The target is the FeS assembly protein IscX.

Target sequence: MSLKWVDVQEIAIQLAESHPEVNPLTVSFPKLRGLVMALPEFDDDPARSGEKVLEAIQTLWIEELD

Starting nanobody binder, numbered sequentially along its chain: EVQLVESGGGLVQAGGSLRLFCAASGFTVSDYIIAWLRQAPGKRREWVALILRSGRTLYADSVKDRFTISRDNAKNTVSLQMNSLKPEDTAIYFCARLLRGARALWGQGTQVTVSS

Predicted complex (target, then binder):
Amino acid sequence: MSLKWVDVQEIAIQLAESHPEVNPLTVSFPKLRGLVMALPEFDDDPARSGEKVLEAIQTLWIEELD
Amino acid sequence: EVQLVESGGGLVQAGGSLRLFCAASGFTVSDYIIAWLRQAPGKRREWVALILRSGRTLYADSVKDRFTISRDNAKNTVSLQMNSLKPEDTAIYFCARLLRGARALWGQGTQVTVSS
């Protein structure tokens, strides 16, 4: 089972589980990109990490804290 | 029908304080995550603070310990107390209701200008 950039909800869930100490409000997009790419199941082209995808992941990560 | 309206912005000297208000109509603020964001000229919008449905709060590192977000369920408002203001806090401040990874609802914004 592989994660692609478009799987924004599952990515956000895995980030919330694996990085409970990271503040998603302040995480930079370069750091966010790195965290996503380090997820064990992640397998997508790094160049497909557009700004809108990263914004969606960040916002969904915030929502996972609720 | 469903809207957010920001108020309380203005001009303040560095080191000063200001309190912003976000009034909601058409929905109950405690049913949603409500956030403050800000945008300075020529910069991207950035997260400032948010309050979760549970009442838990989260802050951007740059404003932590200076800003406090609060929710008043009786008035159906969310407020942002801003202390120890710096010129770099100058921006238009927006409140937003979050929905499924996107902004569902915005206010028009209120200008905060911090003079040195």

All structures and binding outcomes here are computational estimates, and none has been measured.

## Step 1: I33K

Binder I33, in CDR1, packs against target E63 and D66. With lysine there, the design comes out about level with the start in the prediction and is not kept. K33 packs on target E63 and L65 and hydrogen-bonds to their backbones, while binder R53 stops packing on target D66. The gain and loss may cancel.

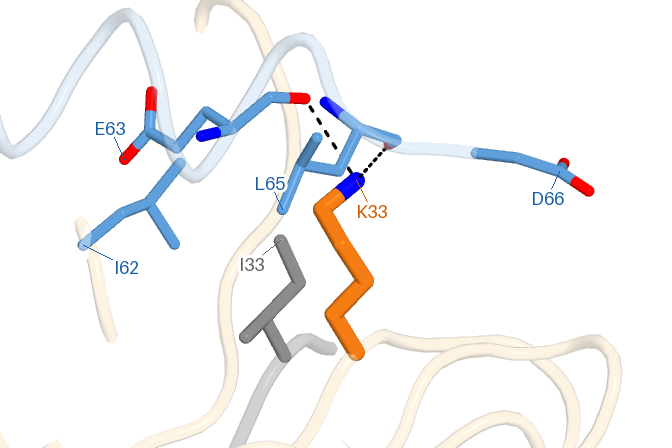
I33K beside target I62, E63, L65 and D66, with the old side chain gray, the new one orange and target residues blue. Dashes in these pictures mark polar contacts in a single prediction; the discussion ignores those that don't recur across predictions.

## Step 2: L98K + R100N

In the binder's CDR3, L98 grazes target I62 and E63, and R100 hydrogen-bonds to the E63 backbone. The pair comes out far behind the start in the prediction. No reliable pose emerges, so neither substitution can be singled out.

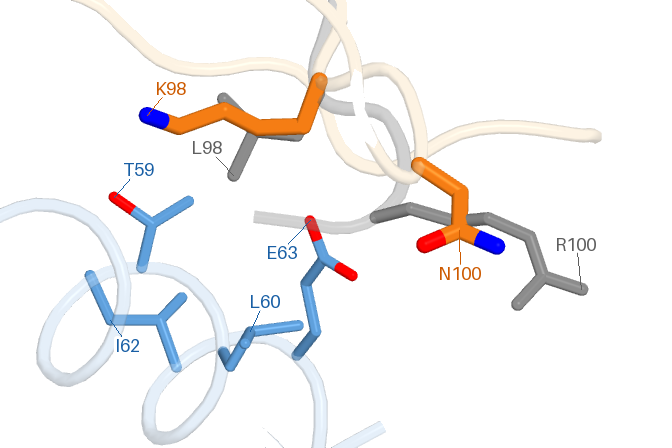
L98K + R100N laid onto the earlier pose, near target T59, L60, I62 and E63.

## Step 3: L52V + L58D

Both binder leucines lie in CDR2, L52 against target L65 and D66, and L58 against target L25. The prediction puts this variant far behind the start, with its placement uncertain. Shorter side chains may give up nonpolar contact, and aspartate is probably a poor partner for an acidic target.

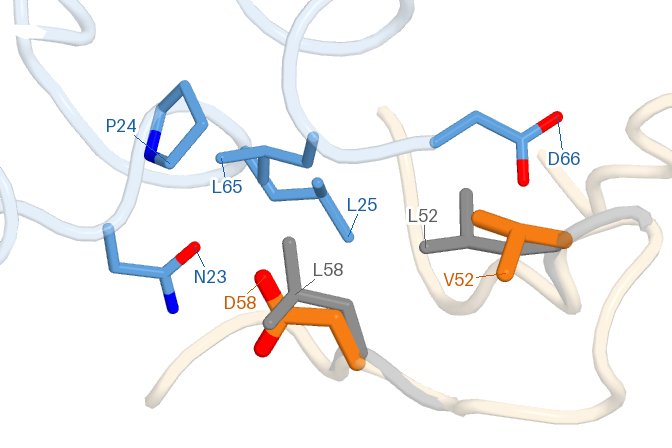
L52V + L58D laid onto the earlier pose, near target L25, L65 and D66.

## Step 4: L50W + L52H

Binder L50, also in CDR2, rests on target L25 and I62, while L52 meets target L65 and D66. These replacements come out far behind the start in the prediction. The binding mode is unresolved, though tryptophan may be too bulky for the space leucine fills.

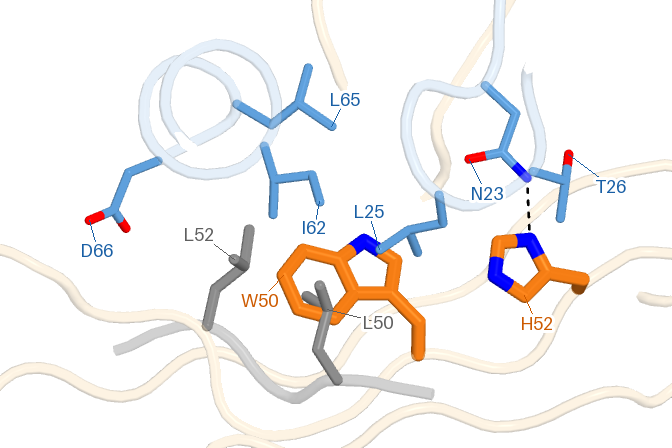
L50W + L52H with target L25, I62, L65 and D66.

## Step 5: R100G

Glycine replaces binder R100 and removes the side chain of a residue bonded to the target E63 backbone. This alone leaves the design far behind the start in the prediction, without a dependable pose. The starting interface may rely on the arginine's charge or on the loop shape it supports.

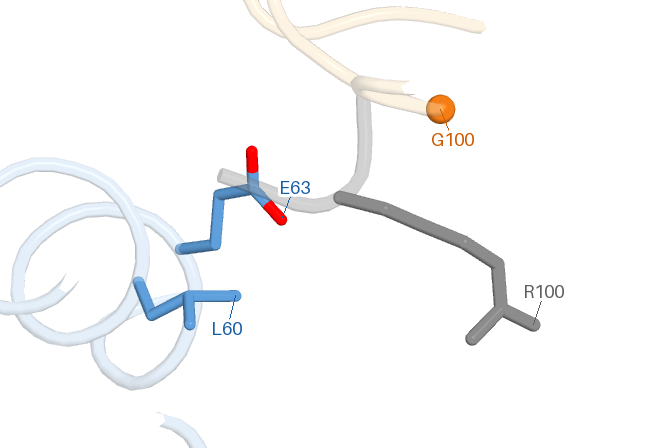
R100G laid onto the earlier pose, near target L60 and E63.

## Step 6: L52R + G101I

Binder L52 contacts target L65 and D66, and G101 in CDR3 makes a backbone hydrogen bond with target E63. The variant comes out far behind the start in the prediction and cannot be placed with confidence. A branched residue may distort the loop at 101, although the arginine could also be responsible.

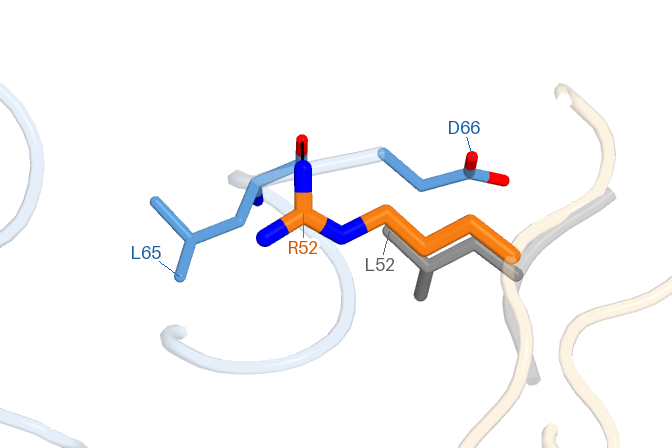
L52R with target L65 and D66.

## Step 7: L52T

Threonine, smaller and more polar, replaces the binder leucine that lies against target L65 and D66. In the prediction it comes out behind the start. The pose is uncertain, but this version of CDR2 may need the leucine's packing.

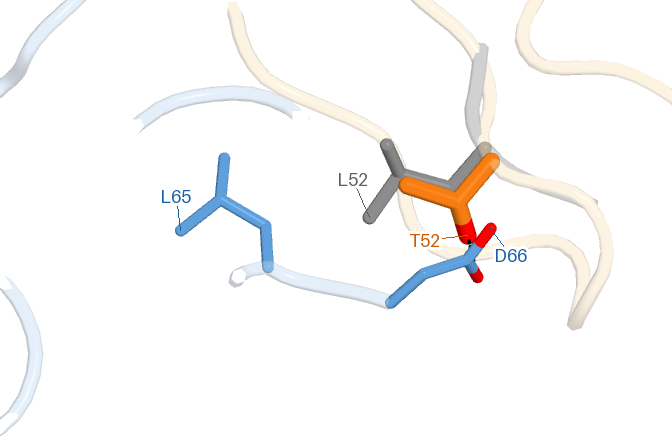
L52T with target L65 and D66.

## Step 8: R53Y + L98Y

Binder R53, in CDR2, holds target D66 through packing, a salt bridge and a backbone hydrogen bond, whereas L98 only brushes target I62 and E63. The two tyrosines come out far behind the start in the prediction, with no clear docking arrangement. Losing the salt bridge is a plausible cause, as is added bulk at 98.

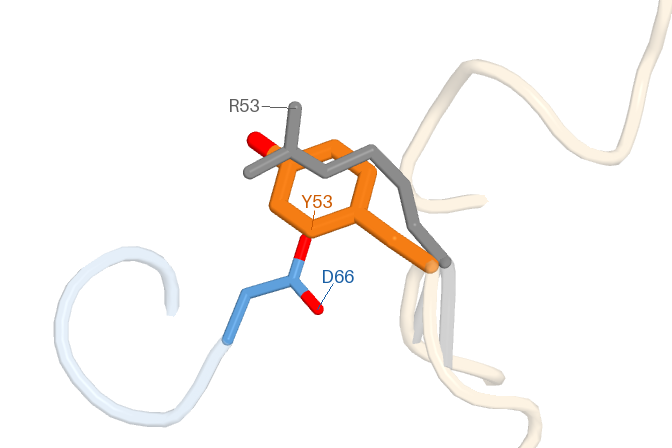
R53Y laid onto the earlier pose, beside target D66.

## Step 9: L98Q + G101Q

Glutamines replace binder L98, lightly touching target I62 and E63, and G101, whose backbone bonds with target E63. The prediction places the result far behind the start. No trustworthy pose shows why, although losing glycine could again disturb CDR3.

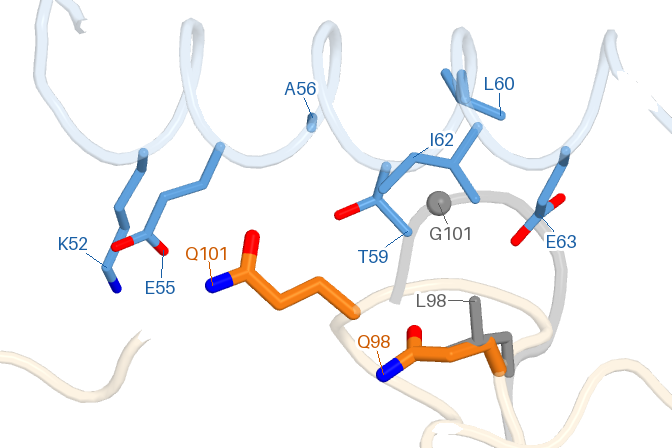
L98Q + G101Q laid onto the earlier pose, near target T59, L60, I62 and E63.

## Step 10: I33K + L58H

Binder I33 packs on target E63 and D66, and L58 on target L25. This combination comes out ahead of the start in the prediction and becomes the best design so far.

K33 hydrogen-bonds to the backbones of target E63 and L65. H58 keeps the L25 contact, extends to target L65 and hydrogen-bonds to the backbone of the terminal D66, as does binder R56. In exchange, binder R44 and L50 stop packing on target E51 and L25, respectively, and R53 loses its backbone bond with D66. Since I33K alone made little difference, histidine probably supplies the gain, perhaps with help from lysine. Its ring can both cover a nonpolar patch and offer a hydrogen bond.

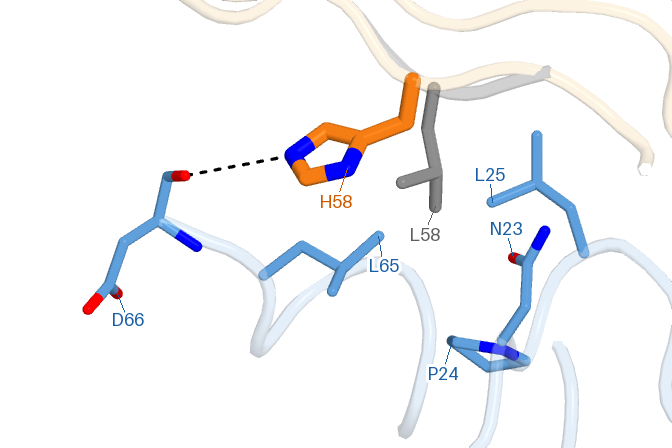
L58H with target L25, L65 and D66.

## Step 11: Y59M + L98K

Binder Y59, in CDR2, makes a backbone hydrogen bond with target N23, and L98 sits in marginal contact with target I62 and E63. Against the best design so far, the pair comes out far behind in the prediction and has no reliable pose. Methionine could in principle keep a backbone bond, and L98K also featured in step 2, so the lysine is suspect, though never tested alone.

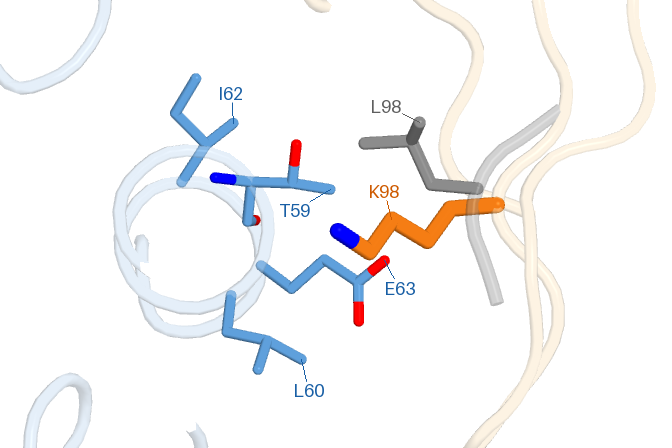
L98K laid onto the earlier pose, near target T59, L60, I62 and E63.

## Step 12: L52T

Threonine is tried again at binder position 52, where leucine now packs only on target D66. The design comes out ahead in the prediction, and T52 is carried forward with K33 and H58.

T52 also packs on D66, so the contacts alone do not explain the gain or the contrast with step 7. With H58 now covering target L65, leucine may have become dispensable, leaving a small polar residue better suited to the aspartate.

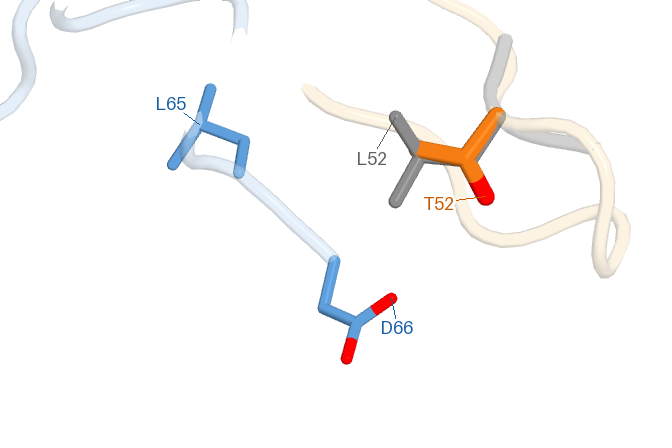
L52T with target L65 and D66.

## Step 13: L50I + A102F

Binder L50 now rests on target L65. A102, in CDR3, packs against target A56, T59 and L60 and makes a backbone hydrogen bond with target E63. The prediction has this variant behind the best design so far.

I50 touches target I62 and L65, but F102 finds no stable contact. Binder G101 loses its bond with E63, and H58 its packing on target L25. The phenyl ring is probably too large for alanine's place against the helix, though L50I may contribute.

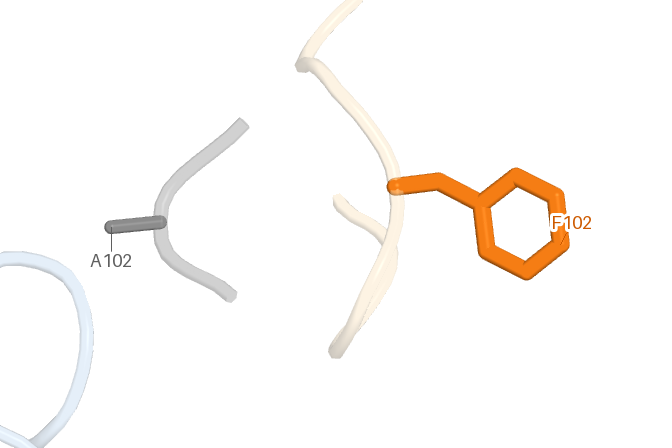
A102F, with the old binder laid onto the new pose and no target residue close enough to be drawn.

## Step 14: L50Y + L98P

Binder L50 packs on target L65, and L98 skims target I62 and E63. Together the substitutions come out far behind the best design so far in the prediction, and the pose is unresolved. Tyrosine may crowd position 50, as tryptophan may have done, and proline could bend the CDR3 backbone unfavorably.

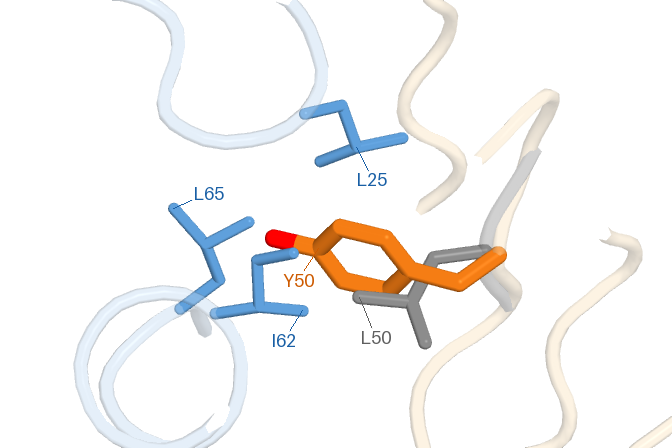
L50Y laid onto the earlier pose, near target L25, I62 and L65.

## Step 15: H58E + G101D

Binder H58 contacts target L25 and L65 and bonds to the D66 backbone, while G101 makes a backbone bond with target E63. The acidic pair falls far behind the best design so far in the prediction.

E58 retains only the L25 contact, D101 merely grazes target L60 and E63, and binder A102 leaves target T59. New packing by binder K33 and L98 on E63, and by L50 on target I62, does not compensate. The likely causes are the two lost hydrogen bonds and repulsion from the target's acidic end.

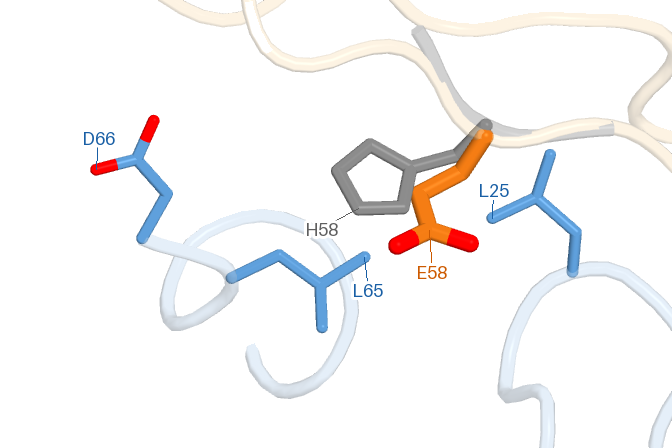
H58E with target L25, L65 and D66.

## Step 16: Y59G + G101Y

Binder Y59 and G101 make backbone hydrogen bonds with target N23 and E63, respectively. This variant comes out behind the best design so far in the prediction.

G59 keeps the N23 bond. Y101 instead packs on target Q9, and both it and binder A102 lose their bonds with E63, although K33 gains packing there. This points to displacement of CDR3 by the tyrosine, without excluding a cost from Y59G.

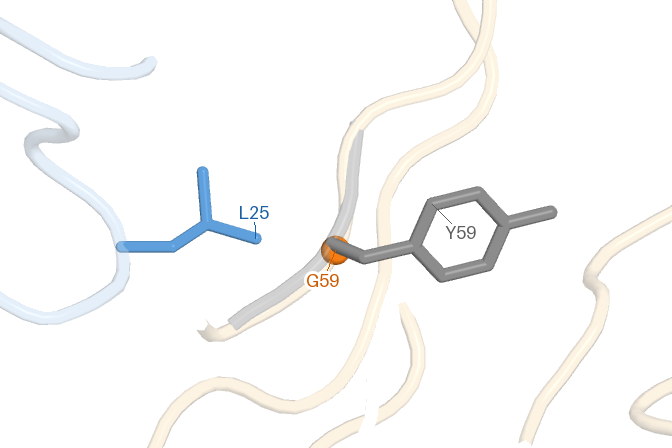
Y59G near target L25.

## Step 17: R100G + A104L

In the binder's CDR3, R100 by now only brushes target E63, and A104 has no consistent target contact. The pair comes out ahead of the best design so far in the prediction, and both substitutions are kept.

G100 remains marginal to E63, and L104 lightly touches target T59. Elsewhere, binder T52 gains a hydrogen bond to target D66, and L98 packs on E63. Unlike in step 5, the arginine had little contact to lose, and glycine may let the loop settle more closely. The leucine's share cannot be separated.

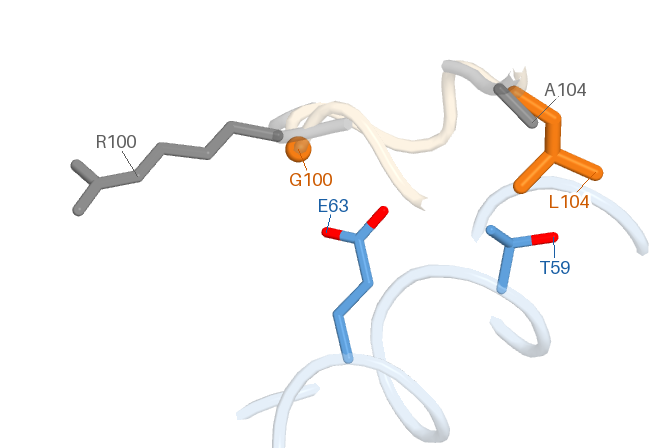
R100G + A104L with target T59 and E63.

## Step 18: H58L + G100R

These substitutions restore two starting residues, replacing binder H58, which spans target L25, L65 and D66, and G100, which grazes target E63. The reversion comes out far behind the best design so far in the prediction.

L58 packs on target N23 and L25 but loses L65 and the D66 bond, while R100 remains peripheral. Binder L50 shifts from L65 to L25, R56 stops packing on D66, and D61 loses its hydrogen bond to N23, although K33 gains packing on E63 and L65. Together with step 10, this suggests that histidine anchors the target's terminus, though the arginine may share the blame.

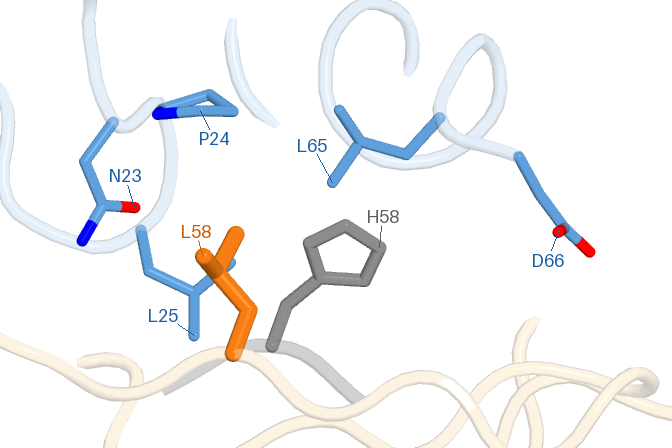
H58L with target N23, L25, L65 and D66.

## The final design and what the target favors

The best design overall comes from step 17 and carries I33K + L52T + L58H + R100G + A104L. It comes out far ahead of the start in the prediction, with a confidently modelled interface.

Final sequence: EVQLVESGGGLVQAGGSLRLFCAASGFTVSDYKIAWLRQAPGKRREWVALITRSGRTHYADSVKDRFTISRDNAKNTVSLQMNSLKPEDTAIYFCARLLGGARLLWGQGTQVTVSS

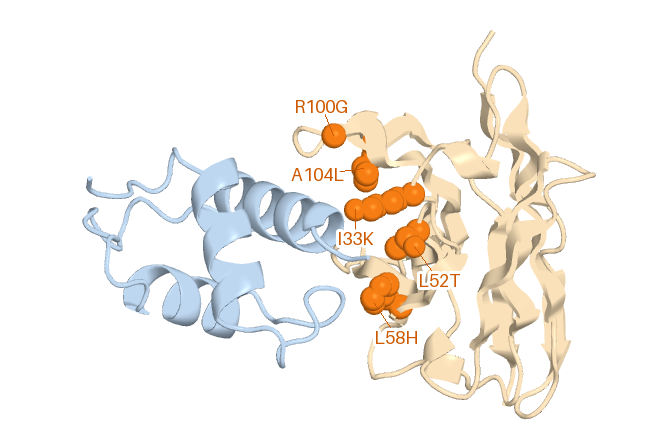
The final complex, with the target pale blue, the binder pale orange and side chains that differ from the start as orange spheres.

The predictions favor a binder that surrounds the target's acidic C-terminal end with hydrogen-bond donors. Binder K33 reaches the backbones of target E63 and L65, the small hydroxyl residues T52 and S54 bond to target D66, and R56 packs against it. Histidine suits binder position 58, where it combines a bond to D66 with packing on target L25 and L65.

The neighboring nonpolar surface is covered by binder W47, on target L25, T59 and I62, and by L50, on target I62 and L65. At the edge, binder Y59 and D61 hydrogen-bond with the target's N23 to T26 loop, and R44 packs on target F29. Along the target helix, the predictions favor small residues at binder 101 and 102, whose backbones bond with E63, and leucine at 98.

The features to avoid appear to be acidic residues at binder 58 or 101, aromatic bulk at 50 or 102, and replacement of L98 or G101, although all were tested only in pairs. Context matters as well: T52 and G100 each set the starting design back, and are favored only in designs that already carry K33 and H58.